Replacing Residues in an Antibody Against a Mycobacterial DUF3060 Protein

A tyrosine stood out from one strand of the target, offering a broad ring for packing and a hydroxyl for hydrogen bonding. The target was a DUF3060 domain-containing protein from Mycobacterium, and the binder was an antibody Fv, numbered sequentially along each chain. All structures and effects on binding were computed rather than measured.

Target sequence: MHWRTVAGSLATCVVTIAVTPAAPSPAAHAKNGDTHVIGEGIQQTLDCNDATLVVNGTRNYVNALGNCWAVTVMGSGNTIIADSVTHDITVYGYDETVFFHNGAPVLWDRGRELGMVNRLQQVPA

Starting design: VH: QVQLQESGPGLVKPSETLSLTCTVSGGSISLAILSWIRQPPGKGLEWIGYIFSFGKAFYNPSLKSRVTISVDTAKNQFSLNLNSVTAADTAVYYCARTQLPDHTSSGSLEKMTVWGQGTPVTVSS VL: DIVMTQSPLSLPVTPGEPASMSCRSSQSLLDSNGINFLDWYLQKPGQSPQLLIYLASNRASGVSDRFSGSGSGTNFTLKISRVEAEDVGVYYCMQSYGGSQTFGPGTKVDIK

The predicted pose of the binder on its target:
């Protein structure tokens, strides 16, 4: 449980990300490099642009377009739906849901060893 | 108290597009799963699809090529478009809203789903 | 695609007596966490459907404790401990495993 204490809420950073998306279309670009969604109760659509999506916080809902190299989820109660994930999906919290349509990522449920409940699942498009 | 009302034409000609709108009152359309379900005369329920309030949609595979669901948060509405209709699309159409947890919610929220009253649609020459 | 079946399709009942109906899925609805993604709905005559049971066994808010759900994997049961006249209608199970949803064909409950 130590990672949860470090992961704390950073709502100020998340508000900045949620307010200023790069573009309104399905081809919209995320920020350069890896994308971080940090906060509480953020709802966001973004393009992974072949980078890593990092979600850290509580009850965030993320629609990740395009291809993610990886998806890393910390905190609790987050829901990520990704078009495609190439390398890995790694979850450290509890009550996390990661659905993905395409790819063959390695699924690492690091919370399961501590009895935490998470859902990592490929779903039809 | 949240209420849903379907609206749209009750009669649609074959090969045209069926367009319906669901208006949500007494609550926000945000933090929700927004669904369309239909029931042909004398038959059972058929799930058409749903959309998360943040814009990610899932559709019944048998209808996916003809259906689009969209959300207009400014009008507190969500919509159904079903292209190229035939007599087989004659049904009562229901909308429904399922609440999603926010960041202040405990993880043990009861499932809360509200249905519209349904609107009959006939496809006929 | 997950196929849902229900039996019986028609269930005549006598008020005051128990009733039972079943729902089966072509694939397991049980996830790796032991959660079954199976809901039950009731559609009374002339009304919209209403949620009775979610995740196999949890009663929705305001639903009488006469209703109980059970089962796991591919086989699920809805029971009414004592049938009342207002219980008439069509009972649908619905799977919500994996992002898509499928209703069963329904069990029509009528007073005998």
């Amino acid at each position: 449980m130590h990672w949860r204490t470090v992961a704390g809420s950073l709502a100020t950073c998340v508000v900045t990300i949620a307010v200023t998306p790069a573009a309104p279309s399905p081809a919209a670009h995320a920020k350069n490099g890896d994308t971080h969604v940090i906060g509480e109760g953020i709802q966001q659509t973004l393009d992974c642009n072949d980078a890593t999506l990092v979600v850290n916080g509580t009850r965030n809902y993320v629609n990740a377009l395009g291809n993610c190299w990886a998806v890393t989820v910390m905190g609790s109660g987050n829901t990520i739906i990704a078009d495609s994930v190439t390398h890995d999906i790694t979850v450290y919290g509890y009550d996390e849901t990661v659905f993905f349509h395409n790819g063959a990522p390695v699924l690492w449920d690091r919370g399961r060893e501590l009895g935490m409940v998470n859902r990592l699942q490929q779903v039809p498009a | 108290q949240v209420q849903l009302q379907e609206s749209g034409p009750g009669l649609v000609k074959p090969s045209e597009t069926l367009s319906l709108t669901c208006t949500v009152s007494g609550g926000s359309i945000s933090l929700a799963i927004l669904s369309w379900i239909r029931q042909p005369p004398g038959k059972g329920l058929e799930w058409i699809g749903y959309i998360f309030s943040f814009g990610k949609a899932f559709y019944n595979p048998s209808l996916k090529s003809r259906v689009t669901i969209s959300v207009d948060t400014a009008k507190n509405q969500f919509s159904l478009n079903l292209n190229s209709v035939t007599a087989a699309d004659t049904a009562v159409y229901y909308c429904a809203r399922t609440q999603l947890p926010d960041h202040t919610s405990s993880g043990s929220l009861e499932k809360m789903t509200v249905w519209g009253q349904g609107t009959p649609v006939t496809v006929s020459s | 695609d997950i196929v849902m079946t229900q039996s019986p399709l028609s269930l005549p009942v006598t008020p005051g007596e128990p009733a039972s109906m079943s729902c089966r899925s072509s694939q397991s609805l049980l996830d790796s966490n032991g959660i079954n993604f199976l809901d039950w709905y009731l559609q009374k005559p002339g009304q919209s459907p209403q949620l009775l049971i979610y995740l196999a066994s949890n009663r929705a808010s305001g639903v009488s404790d006469r209703f109980s759900g059970s089962g796991s994997g591919t086989n699920f049961t809805l029971k009414i401990s004592r049938v009342e006249a207002e219980d008439v209608g069509v009972y649908y199970c619905m799977q919500s495993y994996g992002g898509s949803q499928t209703f069963g064909p329904g069990t029509k409950v009528d007073i005998k």

That tyrosine, target Y61, was surrounded by heavy L31, F54, L100 and P101. Nearby, heavy F52, K56 and F58 gathered around target I81. The light chain lay along target V117 to Q121, where light D31 formed a salt bridge with target R119.

The first mutant combined heavy K56F and heavy L100R. The lysine, in CDR-H2, had rested against target N63, I81 and H101, hydrogen bonding to the histidine, while the leucine, in CDR-H3, had touched target Y61. Predicted binding was far weaker than for the start, and no reliable pose emerged. Losing the hydrogen bond or putting a charge into the tyrosine's nonpolar surroundings could each have been responsible.

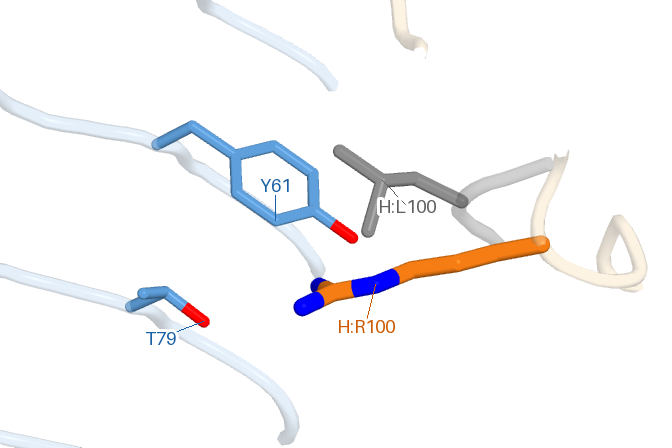
Heavy L100R is shown with target Y61 and T79, with the old side chain gray, the new one orange and target residues blue. In every panel, a dashed line is a polar contact in that particular model; the text follows the consensus of the predictions, so the two can differ.

Next came heavy S53T with light G99L. The serine had only grazed target Q43, and the glycine, in CDR-L3, had brushed target F99 and V123. This mutant badly underperformed the start in silico and could not be placed with confidence. Both replacements added bulk, perhaps where there was little room, and the light loop may have needed glycine's flexibility.

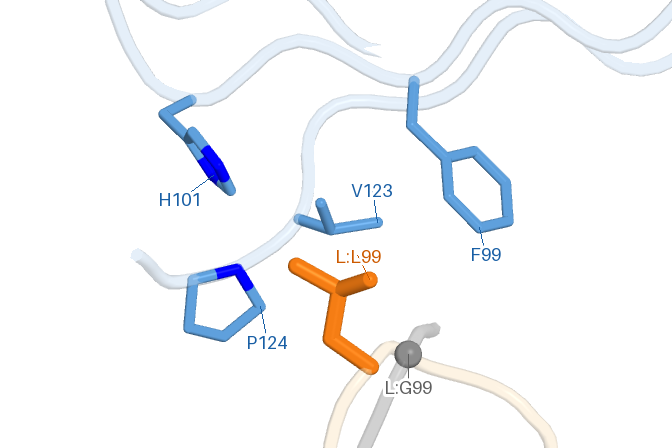
Light G99L is shown with target F99, H101, V123 and P124.

Heavy F54E and light D31Y changed a ring lying against target Y61 and N63 and the CDR-L1 aspartate paired with target R119. Together they were predicted to destabilize the complex severely, leaving its geometry uncertain. Aromatic packing and a salt bridge were given up at once, so neither loss could be singled out.

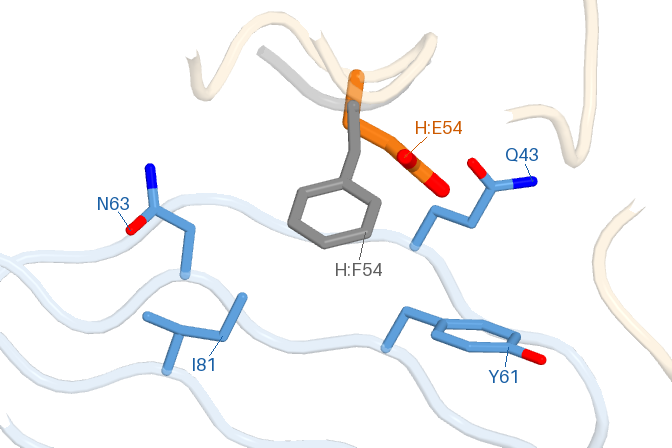
Heavy F54E appears with target Q43, Y61, N63 and I81.

Heavy F52R, made alone, replaced a phenylalanine that leaned on target I81. The mutant was predicted to bind much more weakly and had no dependable pose. Isoleucine offers nothing to compensate a buried charge, so the nonpolar ring was probably the better partner.

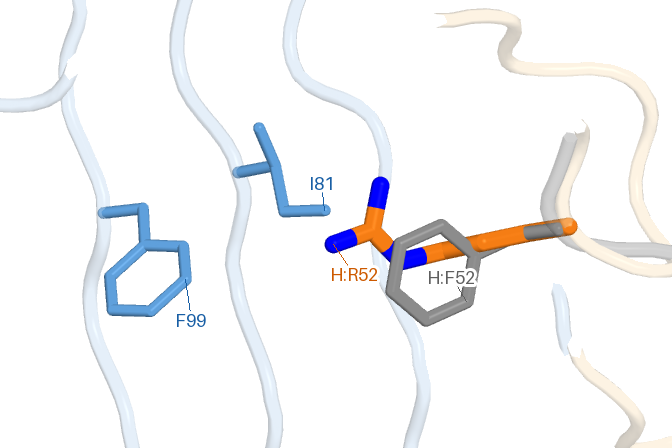
Heavy F52R is drawn beside target I81 and F99.

In CDR-H3, heavy H103Y replaced a histidine nestled against target E40, G41 and R59. Predicted binding became far weaker, with no trustworthy contacts to inspect. Tyrosine may have been too long, or unable to reproduce the polar character of histidine's ring.

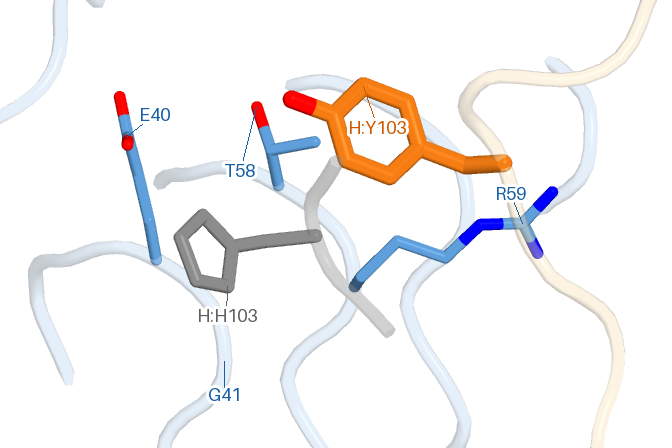
Heavy H103Y is shown with target E40, G41, T58 and R59.

Heavy F58Y was then paired with light F37D. The heavy ring had contacted target I81, H101 and V123, and the light ring had lain against target R119. The pair was predicted to weaken binding greatly, and no clear pose was found. An aspartate near an arginine can look attractive, but it cannot supply a ring's flat surface. Burying the new tyrosine hydroxyl may also have been costly.

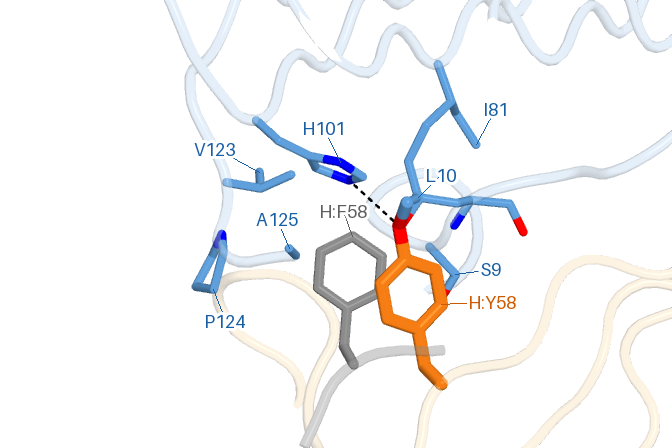
Heavy F58Y appears with target residues including I81, H101 and V123.

Heavy K56F returned alongside heavy P101V. The lysine had touched target N63, I81 and H101, while the proline had met target R59 and made a hydrogen bond from its backbone to target Y61. This mutant underperformed by a wide margin in silico, so the start remained the working design. No convincing pose emerged. Proline may have held CDR-H3 in shape, although the lysine replacement, shared with the first mutant, might have explained both results.

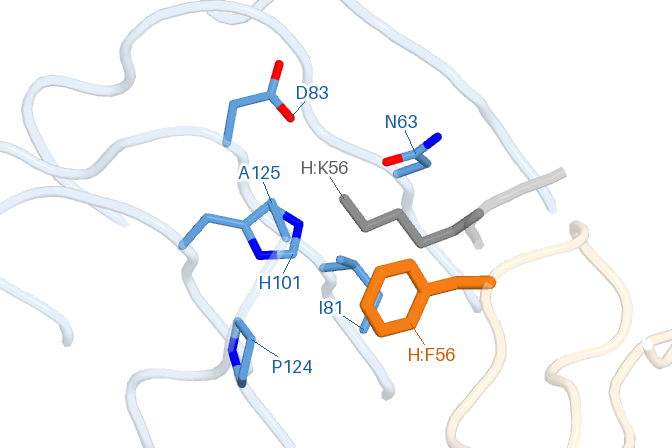
Heavy K56F is drawn with target residues including N63, I81, D83 and H101.

Light G98D gave a side chain to a CDR-L3 glycine that had only skimmed target R119, Q121, V123 and P124. The mutant was predicted to bind more tightly and became the working design. The aspartate settled against target P124, and this added contact plausibly helped. Its charge may also have suited the neighborhood of target R119, though it formed no salt bridge.

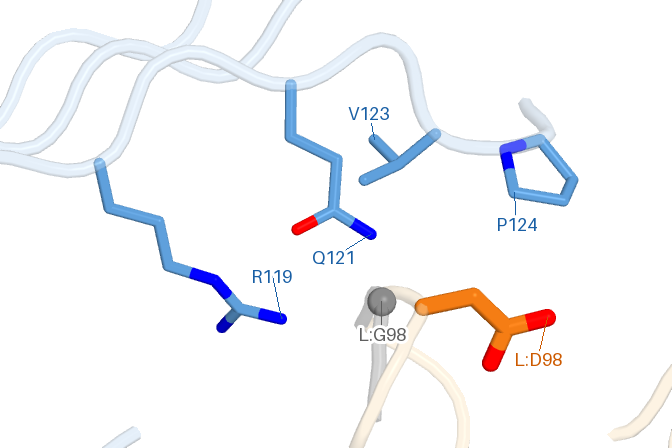
Light G98D is shown with target R119, Q121, V123 and P124.

On that background came heavy D102I and light Y97L. The aspartate had made only glancing contact with target R59. The tyrosine had rested on target Q121, with backbone hydrogen bonds to target R119 and Q121. Predicted binding was much weaker than for the working design. The antibody adopted a different pose, with heavy I102 brushing target T52, V54 and T72, and light L97 just reaching target E113. Either replacement might have unsettled its loop, but these faint contacts did not reveal which.

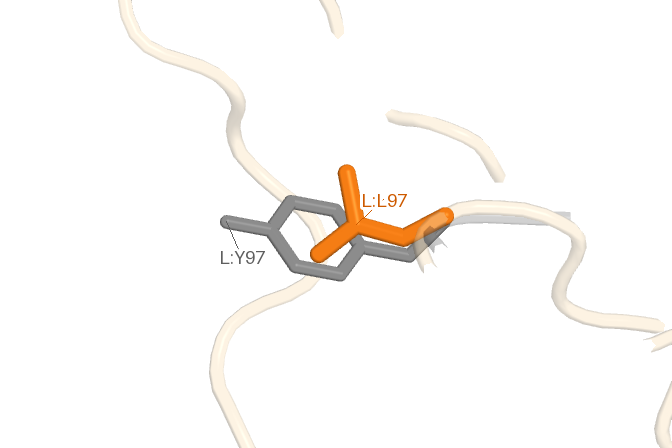
Light Y97L is shown in close-up.

Heavy G107Q and light D98I altered a glycine whose backbone hydrogen bonded to target R59 and the new aspartate against target P124. The mutant was predicted to bind more weakly and was set aside. Heavy Q107 only grazed target R59 and D95. Heavy H103 lost its packing against target G41, as did light Y97 against target Q121, although light N33 gained a hydrogen bond to target R112. Since light I98 still met target P124, the cost may have come from the glycine's lost hydrogen bond or the aspartate's lost polarity.

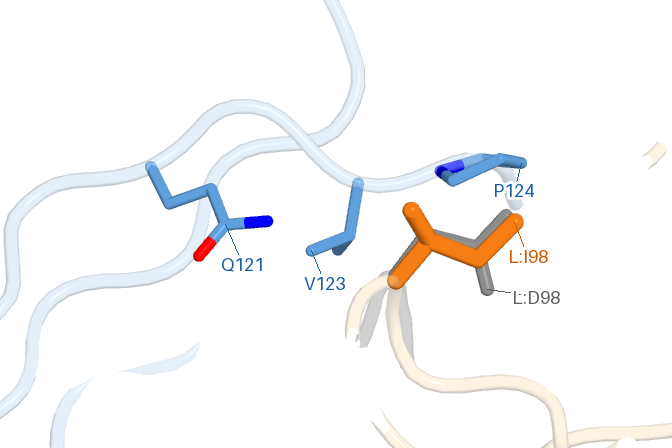
Light D98I appears with target Q121, V123 and P124.

Light D31H was combined with light Q101F. In the working design, the aspartate by now scarcely reached target R119, and the glutamine had no consistent target contact. The pair was predicted to stabilize the complex, and both replacements joined light G98D in the working design. The histidine lay against target R119 and Q121 and hydrogen bonded to the backbone of target L120, while light F101 found no steady partner. Light S96 gained a backbone hydrogen bond to target R119. In exchange, heavy F54 lost a backbone hydrogen bond to target T45, heavy H103 its packing against target G41, and light D98 its packing against target P124. The contacts made histidine the likelier contributor, but neither replacement was tested alone.

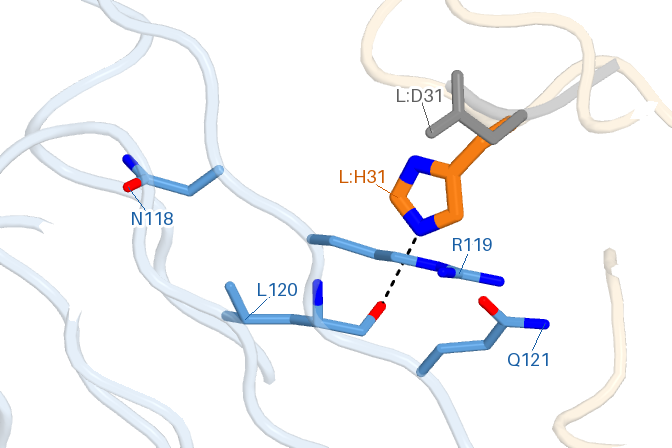
Light D31H is drawn with target N118, R119, L120 and Q121.

Heavy F54Y and light Y97S changed the ring against target Y61 and N63 and the tyrosine whose backbone bonded to target R119 and Q121. In silico, the mutant greatly underperformed the new working design. The antibody shifted, bringing heavy Y54 against target M74, G75 and Y92, with a hydrogen bond to the Y92 backbone, while light S97 grazed target G115. Both mutants lacking light Y97 had thus changed pose, suggesting that its ring helped position the loop, though each also carried a heavy replacement.

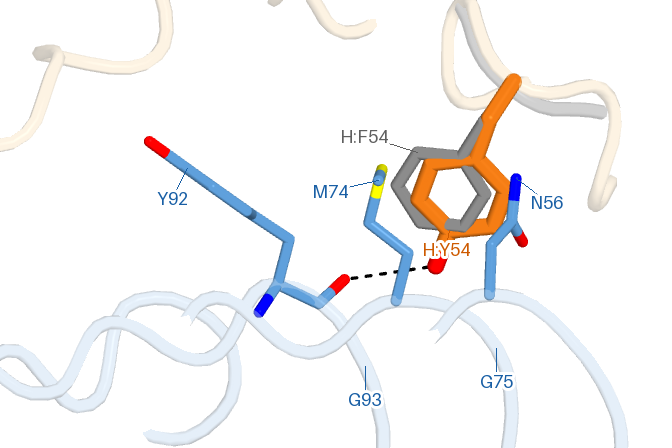
Heavy F54Y is shown with target N56, M74, G75, Y92 and G93.

Heavy F52R was revisited with heavy S106Q. The phenylalanine still sat against target I81, and the serine lightly touched target R59. The combination was predicted to weaken binding sharply and gave no reliable pose. Given its earlier result alone, the arginine was probably enough to explain this.

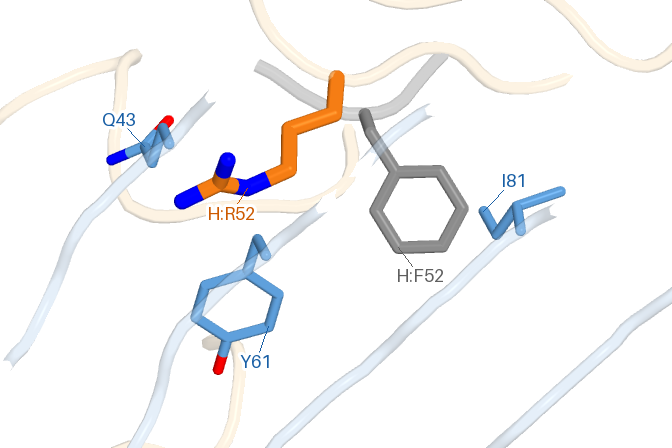
Heavy F52R appears with target Q43, Y61 and I81.

Light N33V replaced a CDR-L1 asparagine that contacted target V117 and hydrogen bonded to the backbone of target N118. Predicted binding was far weaker, and the antibody's placement became uncertain. Valine's side chain cannot make that hydrogen bond, and any nonpolar contact with target V117 apparently did not compensate.

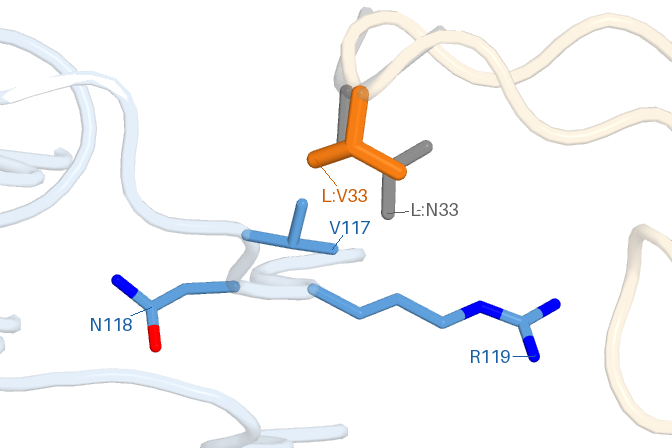
Light N33V is drawn with target V117, N118 and R119.

The best design overall carried light D31H, G98D and Q101F with an unchanged heavy chain. It was predicted to bind far more tightly than the start, through a confidently modelled interface.

Final design: VH: QVQLQESGPGLVKPSETLSLTCTVSGGSISLAILSWIRQPPGKGLEWIGYIFSFGKAFYNPSLKSRVTISVDTAKNQFSLNLNSVTAADTAVYYCARTQLPDHTSSGSLEKMTVWGQGTPVTVSS VL: DIVMTQSPLSLPVTPGEPASMSCRSSQSLLHSNGINFLDWYLQKPGQSPQLLIYLASNRASGVSDRFSGSGSGTNFTLKISRVEAEDVGVYYCMQSYDGSFTFGPGTKVDIK

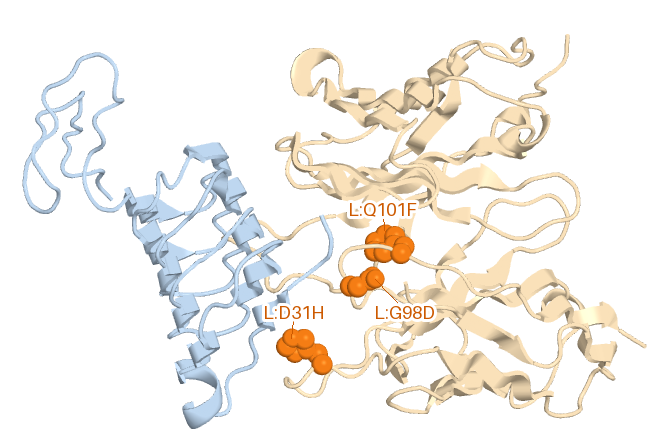
The whole final complex is shown with the target pale blue, the binder pale orange and the side chains that differ from the start as orange spheres.

For this target, the predictions favored nonpolar cover for target Y61 and I81, supplied by phenylalanines at heavy 52, 54 and 58 and leucines at heavy 31 and 100. Around that patch, they favored keeping heavy K56 bonded to target H101, and heavy P101 and H103 beside target R59. Along target V117 to Q121, they favored rings at light 37 and 97 and side chains able to hydrogen bond to the target's backbone, namely histidine at light 31 and asparagine at light 33. Aspartate was preferred to glycine at light 98.

The clearest choices to avoid, each predicted to weaken binding on its own, were arginine at heavy 52, tyrosine at heavy 103 and valine at light 33. More tentatively, the paired replacements argued against putting charges around target Y61 or stripping rings from the light chain near target R119 and Q121.